The target was a bacterial nuclear transport factor 2 family protein.

Target sequence: MATDAEIARIEAVLNEFHAAASHADEARYLALLSPEAVLLGTDGGERWAGEAYRSFIHSYFSRGIGWTYVPSQRSVELAADGRTAWFDERLENESYGACRGTGVLQVRDNEWKIEHYNLSVPIPNQIAEEVVSRIRETSESR

Starting antibody Fv, numbered sequentially along each chain: VH: QVQLQQSGTELKKPGASVKISCKATGYTSRWYFIEWIKQRPGHGLEWIGEIVPFFGNVNYNENFKGKATFTANTSSNTVYMQLSSLTSEDSAVYYCARHDYQEPAVYWGQGTLVTVSA VL: DIVMTQSQKFMSTSVGDRVSVTCKASQNVGKDLAWYQEKPGQSPKTLIYSATNRASGVPDRFTGSASGTDFTLTITNVQSEDLAEYFCQQAYSLPLTFGGGTKLEIK

Here is the predicted structure of the unmutated complex.
């Protein structure tokens, strides 16, 4: 069973993660990540891990280039050992619209650290066939 | 494989302006930076500045503020550098270069020679 | 501004030799250091990124290393086609800055 206190700490980390990104605050952002943290972006080729993730963040945030995802409807689950958690959340972004964030956190040195964050743009069922067709065209033109 | 193609050689008179294009092909990511670099004999390589086409953000080396202006046409994957109020000190080879965020190796254009003479 | 110093402006070597090109940053740049090769009549080409990683297609005789703010490009078994000028560049902090270059001649 998750305690309300641990869930609140996890929620604070995730809120800080998005706030740091929105302000392009490199130190705040990187402090929330484990050493081997992974970010998956909205494009299938976008995967940053460990030092590559930190380099990507430095490249953009040092230039004052951040991004804003406004979270809502977050669900957090705590593992039985109280040291691992997973979550899903809705996100709103000015450029991409409605997005989904999912990921995993782990306790490291008595602090919750992000191990994995996956960012996606869900495809509405009503246009899924059209979108799939367009994706196939892009792959074939490569 | 990213390839960068720059516009051709320019011969200009002092006081004129010039616009150099840099077109990317083979590109799959939109998170790239396009860097502009000046090369003159005896002066090495100088960073002029950069544009991040997806975000529209530009950063200029202080030494080139007012001299260089960057723009982009993202639908054609082309960026431009305009150099204004040309002097003989602007005679150089100008490179565009692209930074790939997944493999942060830099890919260079072929260079554009600009010659400014009276 | 971060100053990148390549103290060796000119180097001469022979095919089969081992040569090291050095570059010193005036302050910490982490691993955000690249090495470029500019052959006569050609544009620069990336050899090493992130201080130690070879770019795609670069022979394994090119090796990048770092110790603090001291960076080294080592070329083993030098080949005649390695005739070029070699530049380091930091990408940690704006403005981006380059070393002055090292011209390598092959005898």
């Amino acid at each position: 069973m998750a305690t309300d206190a641990e869930i609140a700490r996890i929620e604070a980390v995730l809120n800080e993660f998005h706030a740091a990104a929105s302000h392009a605050d490199e130190a705040r952002y990187l402090a929330l990540l484990s050493p081997e943290a992974v970010l998956l972006g909205t494009d299938g080729g976008e995967r940053w891990a460990g030092e590559a993730y930190r380099s990507f963040i430095h490249s953009y945030f040092s230039r004052g280039i951040g991004w804003t995802y406004v979270p809502s409807q977050r669900s957090v689950e705590l593992a039985a050992d109280g040291r691992t958690a997973w979550f899903d959340e809705r996100l709103e972004n000015e450029s991409y619209g409605a997005c989904r964030g999912t990921g995993v956190l782990q306790v490291r040195d008595n602090e919750w650290k992000i191990e994995h964050y996956n960012l996606s743009v869900p495809i509405p069922n009503q246009i899924a066939e059209e979108v799939v067709s367009r994706i196939r065209e892009t792959s074939e033109s490569r | 494989q990213v390839q960068l193609q720059q516009s051709g050689t320019e011969l200009k008179k002092p006081g004129a302006s010039v616009k150099i294009s840099c077109k990317a092909t083979g590109y799959t990511s939109r998170w790239y930076f396009i860097e502009w670099i000046k090369q003159r004999p005896g002066h090495g390589l100088e960073w002029i500045g950069e544009i991040v086409p997806f975000f529209g953000n530009v950063n200029y080396n202080e030494n080139f503020k007012g001299k260089a202006t960057f723009t982009a046409n993202t639908s054609s994957n082309t960026v431009y550098m305009q150099l204004s109020s040309l002097t003989s000190e602007d005679s150089a080879v100008y490179y565009c270069a692209r930074h790939d965020y997944q493999e942060p190796a830099v890919y260079w254009g072929q260079g554009t020679l600009v010659t400014v003479s009276a | 501004d971060i100053v990148m110093t390549q103290s060796q402006k000119f180097m001469s070597t022979s095919v089969g030799d081992r040569v090291s090109v050095t570059c010193k940053a005036s302050q910490n740049v982490g691993k955000d250091l690249a090495w470029y090769q500019e052959k006569p009549g050609q544009s620069p080409k990336t050899l090493i990124y992130s201080a130690t990683n070879r770019a795609s297609g670069v022979p394994d005789r090119f090796t990048g290393s770092a110790s603090g703010t001291d960076f080294t490009l080592t070329i083993t078994n030098v080949q005649s086609e390695d005739l070029a000028e070699y530049f380091c560049q930091q990408a940690y902090s704006l403005p981006l800055t380059f070393g002055g270059g090292t011209k390598l001649e092959i005898k």

All structures and outcomes described here were computed predictions, with no laboratory measurement behind them.

## Design 1: Heavy-chain position 31

Changing heavy-chain Trp31 to Tyr, in CDR-H1, lowered predicted binding. The tryptophan had nestled among target Phe56, Tyr60 and Trp67 and hydrogen-bonded to target Glu46. Tyrosine kept the Tyr60 contacts and gained a hydrogen bond to target Tyr96, but lost the rest. Its smaller ring probably filled this aromatic site less well. The starting antibody remained the template, the best design so far and the basis for the next change.

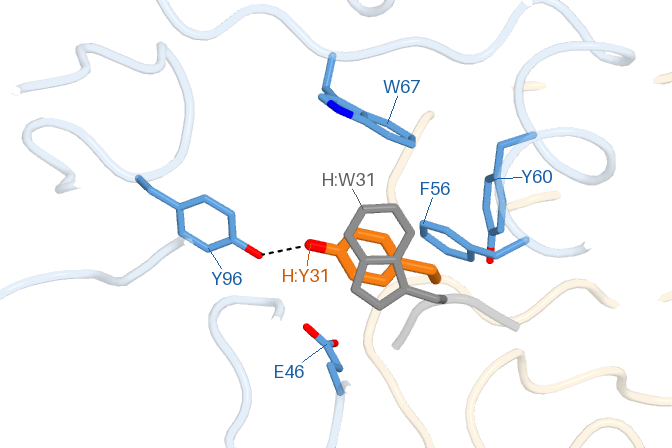
Heavy-chain Trp31 to Tyr near target Glu46, Phe56, Tyr60, Trp67 and Tyr96, with the old side chain gray, the new one orange and target residues blue. These views use one predicted model apiece and draw its polar contacts as dashes; a bond that most other predictions lack is treated as absent in the text.

## Design 2: Light-chain position 30

The light-chain Gly30 to Tyr variant showed improved predicted binding. Glycine, in CDR-L1, had made no stable contact, whereas tyrosine lay against Arg54 on a target helix. Nearby, light-chain Asp32 formed a salt bridge with that arginine, although it also came close to the like-charged target Glu51. Engaging Arg54 apparently outweighed any repulsion, and this design became the template.

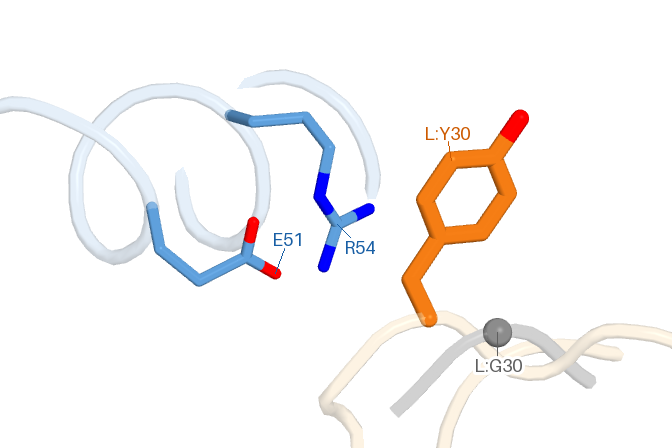
Light-chain Gly30 to Tyr, with target Glu51 and Arg54.

## Design 3: Heavy-chain positions 34, 58 and 101

Once heavy-chain Ile34 to Met, Val58 to Ile and Tyr101 to Phe were made, the binder was predicted to grip the target more tightly. Positions 34 and 58 had no lasting target contact before or after. In CDR-H3, Tyr101 had rested against target Ser59, while phenylalanine also reached target Phe56 and Tyr60 and made a backbone hydrogen bond to target Trp48.

Heavy-chain Arg30 lost its grip on target Tyr96, and heavy-chain Trp31 its bond to target Glu46. Better aromatic packing may have compensated, but no change could be credited alone. All three entered the template.

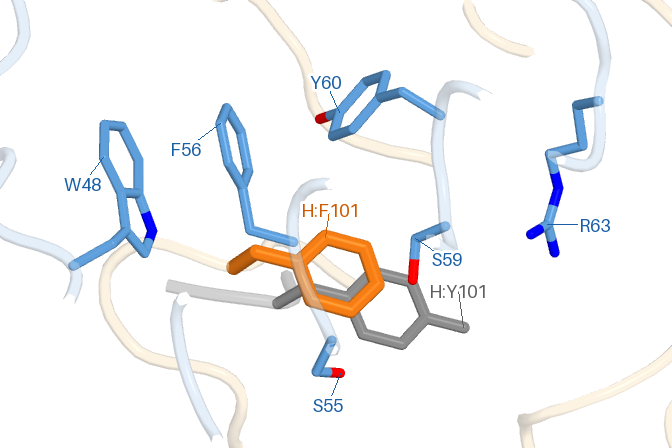
Heavy-chain Tyr101 to Phe, with target Trp48, Phe56, Ser59 and Tyr60.

## Design 4: Heavy-chain positions 30, 50 and 101

When heavy-chain Arg30 to Ser, Glu50 to Gln and Phe101 to Tyr were introduced, predicted affinity held. Serine gave up a marginal contact with target Tyr96, and neutral glutamine lost the salt bridge to target Arg63. However, the backbones of light-chain Ala91 and Tyr92 now hydrogen-bonded to that arginine, and Tyr101 bonded to target Glu46 while remaining among the aromatic residues. Gains and losses may have cancelled. The template was retained.

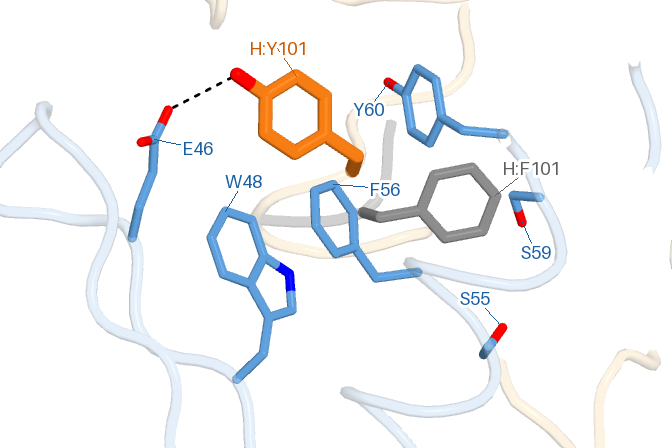
Heavy-chain Phe101 to Tyr, with target Glu46, Trp48, Phe56 and Tyr60.

## Design 5: Heavy-chain position 52

Here heavy-chain Val52 to Ser raised predicted binding. Valine, in CDR-H2, had pressed against Ile65 in a target loop, which serine only grazed. The gains appeared at heavy-chain Trp31, which lost its backbone bond to target Tyr60 but recovered its hydrogen bond to target Glu46 and settled against Glu46 and Trp48. A smaller residue at 52 may have let the neighboring loop seat more favorably. This design became the template.

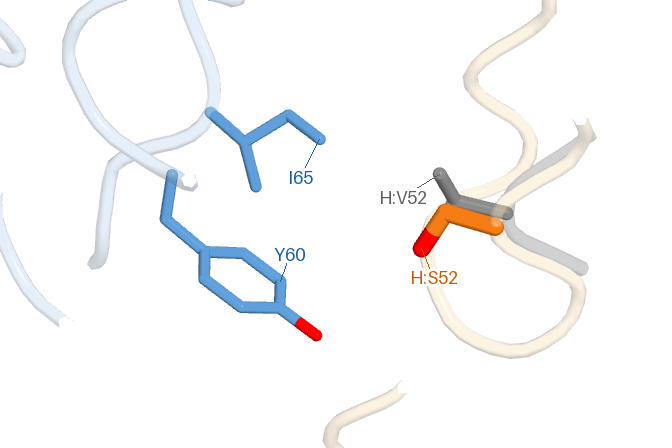
Heavy-chain Val52 to Ser, with target Tyr60 and Ile65.

## Design 6: Heavy-chain positions 52 and 101, light-chain position 30

Combining heavy-chain Ser52 to Leu and Phe101 to Tyr with light-chain Tyr30 to Trp greatly impaired predicted binding. Leucine restored packing against target Ile65, while heavy-chain Trp31 lost target Glu46 and Trp48, reversing the gains of design 5. Tyr101 lost contact with target Trp48, Ser55 and Phe56, and light-chain Trp30 spanned target Glu51 and Arg54. Bulk at 52 was a plausible cause, though it was not tested alone. The changes were discarded.

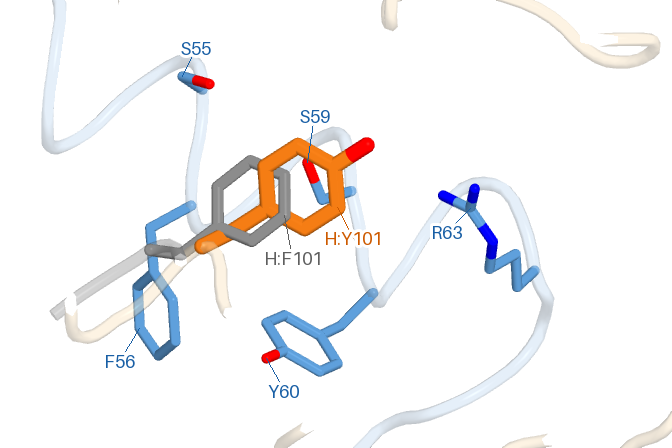
Heavy-chain Phe101 to Tyr, with target Ser55, Phe56, Ser59 and Tyr60.

## Design 7: Heavy-chain position 27

With heavy-chain Tyr27 changed to Trp, the binder was expected to hold the target about as tightly as the template did. The new CDR-H1 ring still lay against target Arg142, but the hydrogen bond to target Asp43 disappeared, as did one between heavy-chain Asn57 and the target Arg63 backbone. Neither bond seemed essential, and Tyr27 stayed.

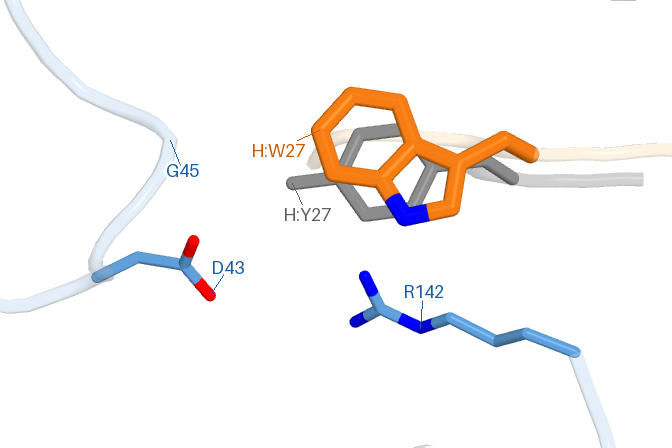
Heavy-chain Tyr27 to Trp, with target Asp43 and Arg142.

## Design 8: Heavy-chain positions 30 and 55, light-chain position 92

When heavy-chain Arg30 to Lys and Phe55 to Tyr were paired with light-chain Tyr92 to Ile, predicted affinity fell sharply. Lysine lost the hydrogen bond to target Tyr96. Heavy-chain Tyr55 still met target Tyr60 and Ile65, and light-chain Ile92 kept the contacts with target His58.

Elsewhere, heavy-chain Phe101 and Gln102 lost their bonds to target Trp48 and Asp43, and light-chain Tyr30 left target Arg54. Seemingly modest changes had loosened several parts of the interface, with no identifiable culprit. None was kept.

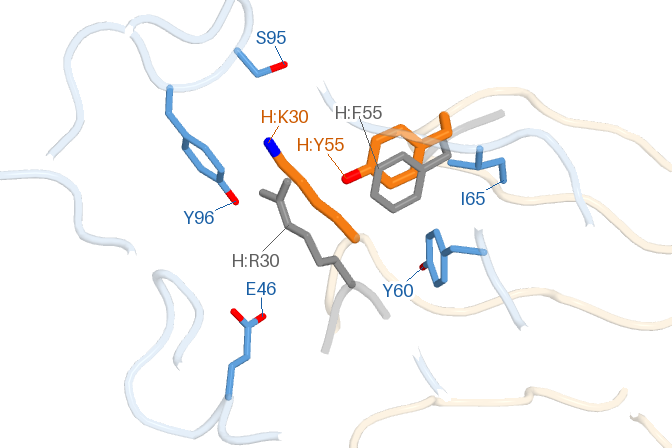
Heavy-chain Phe55 to Tyr and Arg30 to Lys, with target Tyr60, Ile65 and Tyr96.

## Design 9: Heavy-chain positions 30, 32 and 102

Together, heavy-chain Arg30 to Ile, Tyr32 to Glu and Gln102 to Val lowered predicted binding. Each removed a hydrogen bond, to target Tyr96, Tyr60 and Asp43 respectively, although the one from position 32 had involved backbone. Valine lay against target Glu46 and Trp48, but its side chain could not replace glutamine as a polar partner for an acidic loop. The losses may have accumulated, and the template stood.

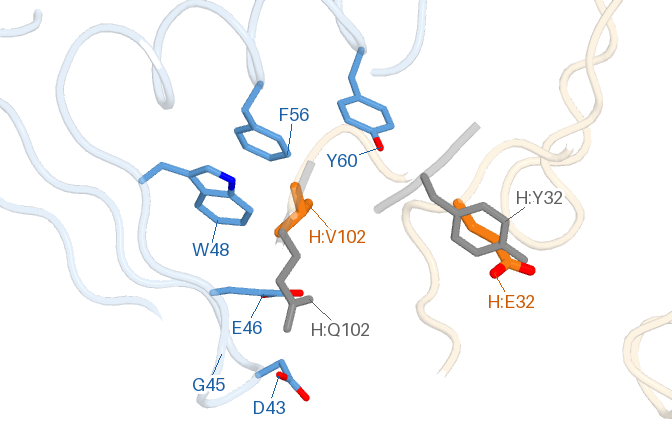
Heavy-chain Gln102 to Val and Tyr32 to Glu, with target Asp43, Glu46, Trp48 and Tyr60.

## Design 10: Heavy-chain positions 33 and 52, light-chain position 30

The variant carrying heavy-chain Phe33 to Met and Ser52 to His, plus light-chain Tyr30 to Ser, was severely impaired in predicted binding. Methionine retained target Arg63 and Ile65 but lost Tyr60, which His52 now touched. Light-chain Ser30 no longer reached target Arg54, and heavy-chain Phe101 lost target Trp48 and Ser55. Removing rings and crowding position 52 could both have contributed. The changes were dropped.

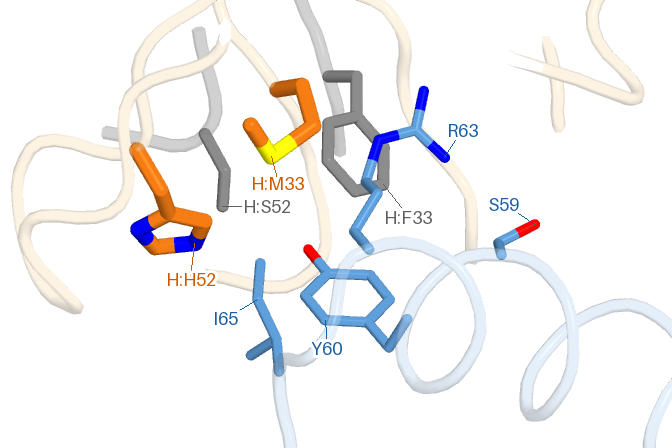
Heavy-chain Phe33 to Met and Ser52 to His, with target Tyr60, Arg63 and Ile65.

## Design 11: Heavy-chain position 27

Once heavy-chain Tyr27 was changed to Met, the predicted grip matched that of the template. Methionine abandoned both target Asp43 and Arg142, while heavy-chain Arg30 leaned against target Tyr96. Taken with design 7, this suggested that position 27 contributed little through its contacts with these target loops. The template was unchanged.

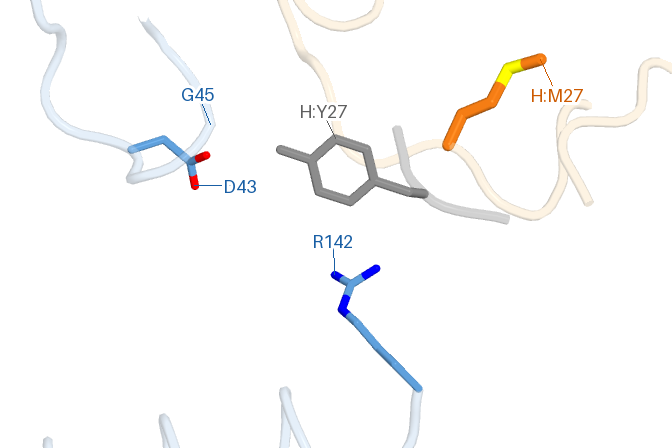
Heavy-chain Tyr27 to Met, with target Asp43 and Arg142.

## Design 12: Heavy-chain position 57

When heavy-chain Asn57 was changed to Met, predicted affinity stayed level. This CDR-H2 residue lost its hydrogen bond to the target Arg63 backbone but remained against target Ile65. Either the bond was worth little or a nonpolar partner for isoleucine made up for it. Asn57 was retained.

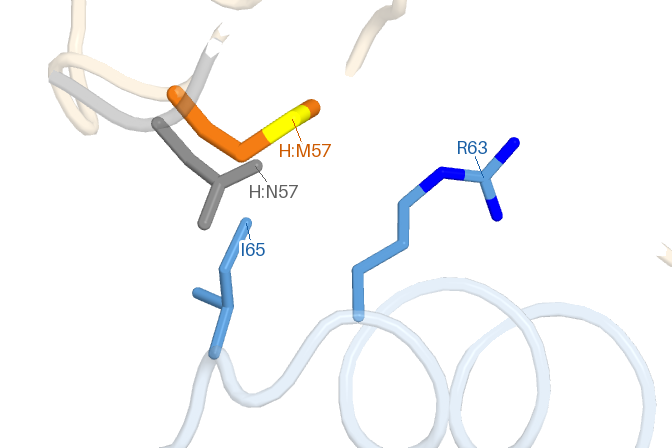
Heavy-chain Asn57 to Met, with target Arg63 and Ile65.

## Design 13: Light-chain position 30

Here light-chain Tyr30 to Glu kept predicted binding steady. Glutamate lay along target Arg54 as tyrosine had, with no salt bridge evident, and heavy-chain Gln102 gained a bond to the target Gly45 backbone. A ring was therefore unnecessary, and the advantage over glycine probably came from having a side chain that reached the arginine. Tyrosine stayed in the template.

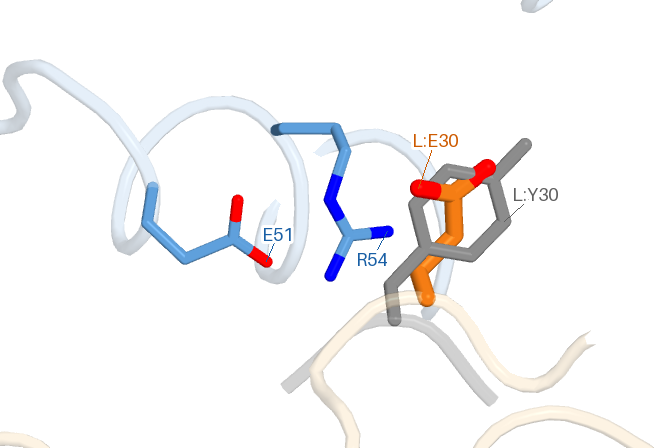
Light-chain Tyr30 to Glu, with target Glu51 and Arg54.

## Design 14: Heavy-chain position 59

Predicted binding of the heavy-chain Asn59 to Met variant was essentially unchanged. Asparagine, in CDR-H2, had only brushed target Arg63, and methionine made no persistent contact. The bond from heavy-chain Asn57 to the Arg63 backbone again disappeared without apparent cost. Position 59 seemed peripheral, and the change was not adopted.

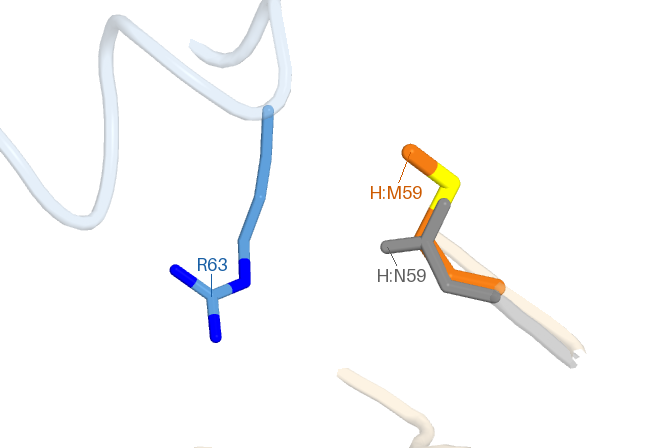
Heavy-chain Asn59 to Met, with target Arg63.

## Design 15: Light-chain position 92

After light-chain Tyr92 was changed to Phe, the binder was predicted to grip about as firmly as before. Both CDR-L3 residues rested against target His58 and hydrogen-bonded to it through the backbone. Neither interaction involved the tyrosine hydroxyl, which probably explained the tolerance. The template was kept.

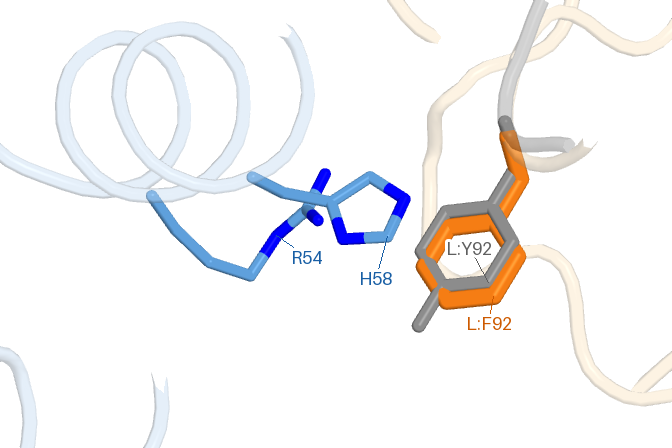
Light-chain Tyr92 to Phe, with target Arg54 and His58.

## Design 16: Heavy-chain position 55, light-chain positions 32 and 94

When heavy-chain Phe55 to Tyr was combined with light-chain Asp32 to Gly and Leu94 to Tyr, predicted affinity dropped steeply. Heavy-chain Tyr55 preserved its contacts, and light-chain Tyr94 added a hydrogen bond to target Arg63. Glycine removed the unfavorable approach to target Glu51, but also the salt bridge to Arg54 and a bond to Ser55. Light-chain Tyr30 left Arg54 too.

Releasing that arginine was a plausible explanation, although heavy-chain Tyr55, shared with design 8, could not be excluded. The changes were rejected.

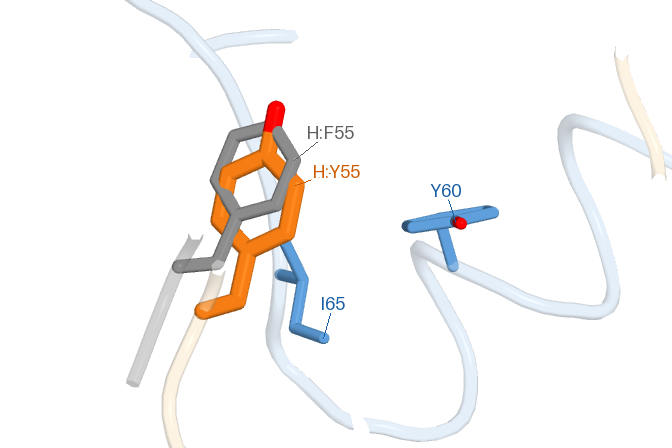
Heavy-chain Phe55 to Tyr, with target Tyr60 and Ile65.

## Design 17: Heavy-chain positions 32, 33 and 50

Heavy-chain Tyr32 to Lys, Phe33 to Val and Glu50 to His together greatly lowered predicted binding. Lysine lost target Tyr60, valine retained only target Ile65, and histidine exchanged the salt bridge with target Arg63 for a bond to its backbone. The antibody shifted on the target, and heavy-chain Phe55 lost Tyr60 and Ile65. A new salt bridge from heavy-chain Arg30 to target Glu46 evidently did not offset the disrupted packing. The template stood.

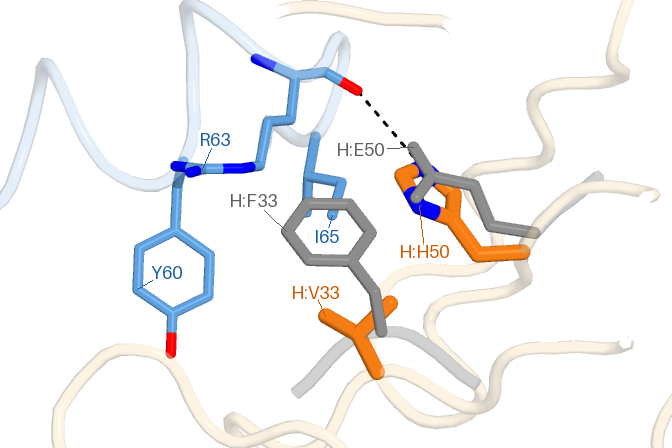
Heavy-chain Phe33 to Val and Glu50 to His near target Tyr60, Arg63 and Ile65, with the old binder laid onto the new pose.

## The final design

Design 5 was the best overall, with a confidently modelled interface and far better predicted binding than the starting antibody. It carried heavy-chain Ile34 to Met, Val52 to Ser, Val58 to Ile and Tyr101 to Phe, and light-chain Gly30 to Tyr.

Final sequence: VH: QVQLQQSGTELKKPGASVKISCKATGYTSRWYFMEWIKQRPGHGLEWIGEISPFFGNINYNENFKGKATFTANTSSNTVYMQLSSLTSEDSAVYYCARHDFQEPAVYWGQGTLVTVSA VL: DIVMTQSQKFMSTSVGDRVSVTCKASQNVYKDLAWYQEKPGQSPKTLIYSATNRASGVPDRFTGSASGTDFTLTITNVQSEDLAEYFCQQAYSLPLTFGGGTKLEIK

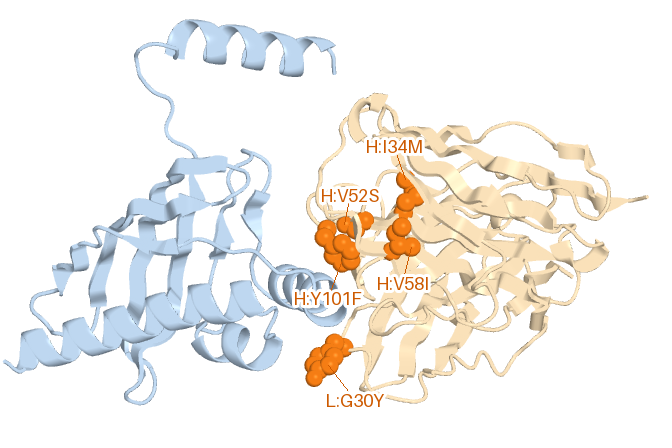
The final complex, with the target pale blue, the binder pale orange and side chains that differ from the start as orange spheres.

The predictions favored an aromatic core around target Trp48, Phe56, Tyr60 and Trp67. Heavy-chain position 31 preferred tryptophan to tyrosine, supported by phenylalanines at 33, 55 and 101, whose individual contributions were not isolated. Heavy-chain position 52 favored small serine, even at the expense of direct packing.

Target Arg54 was best met by light-chain Asp32 and a side chain at light-chain 30 long enough to reach it, either tyrosine or glutamate. Heavy-chain Glu50 paired with target Arg63, though its charge could be lost when other partners stepped in. Heavy-chain positions 27, 57 and 59 tolerated the replacements tried, and light-chain 92 accepted either tyrosine or phenylalanine against target His58.

The clearest change to avoid was shrinking heavy-chain Trp31. On the weaker evidence of combined changes, the predictions also disfavored bulk at heavy-chain 52, loss of the ring at 33, tyrosine at 55, removal of hydrogen-bonding partners at 30, 32 and 102 together, and loss of light-chain Asp32.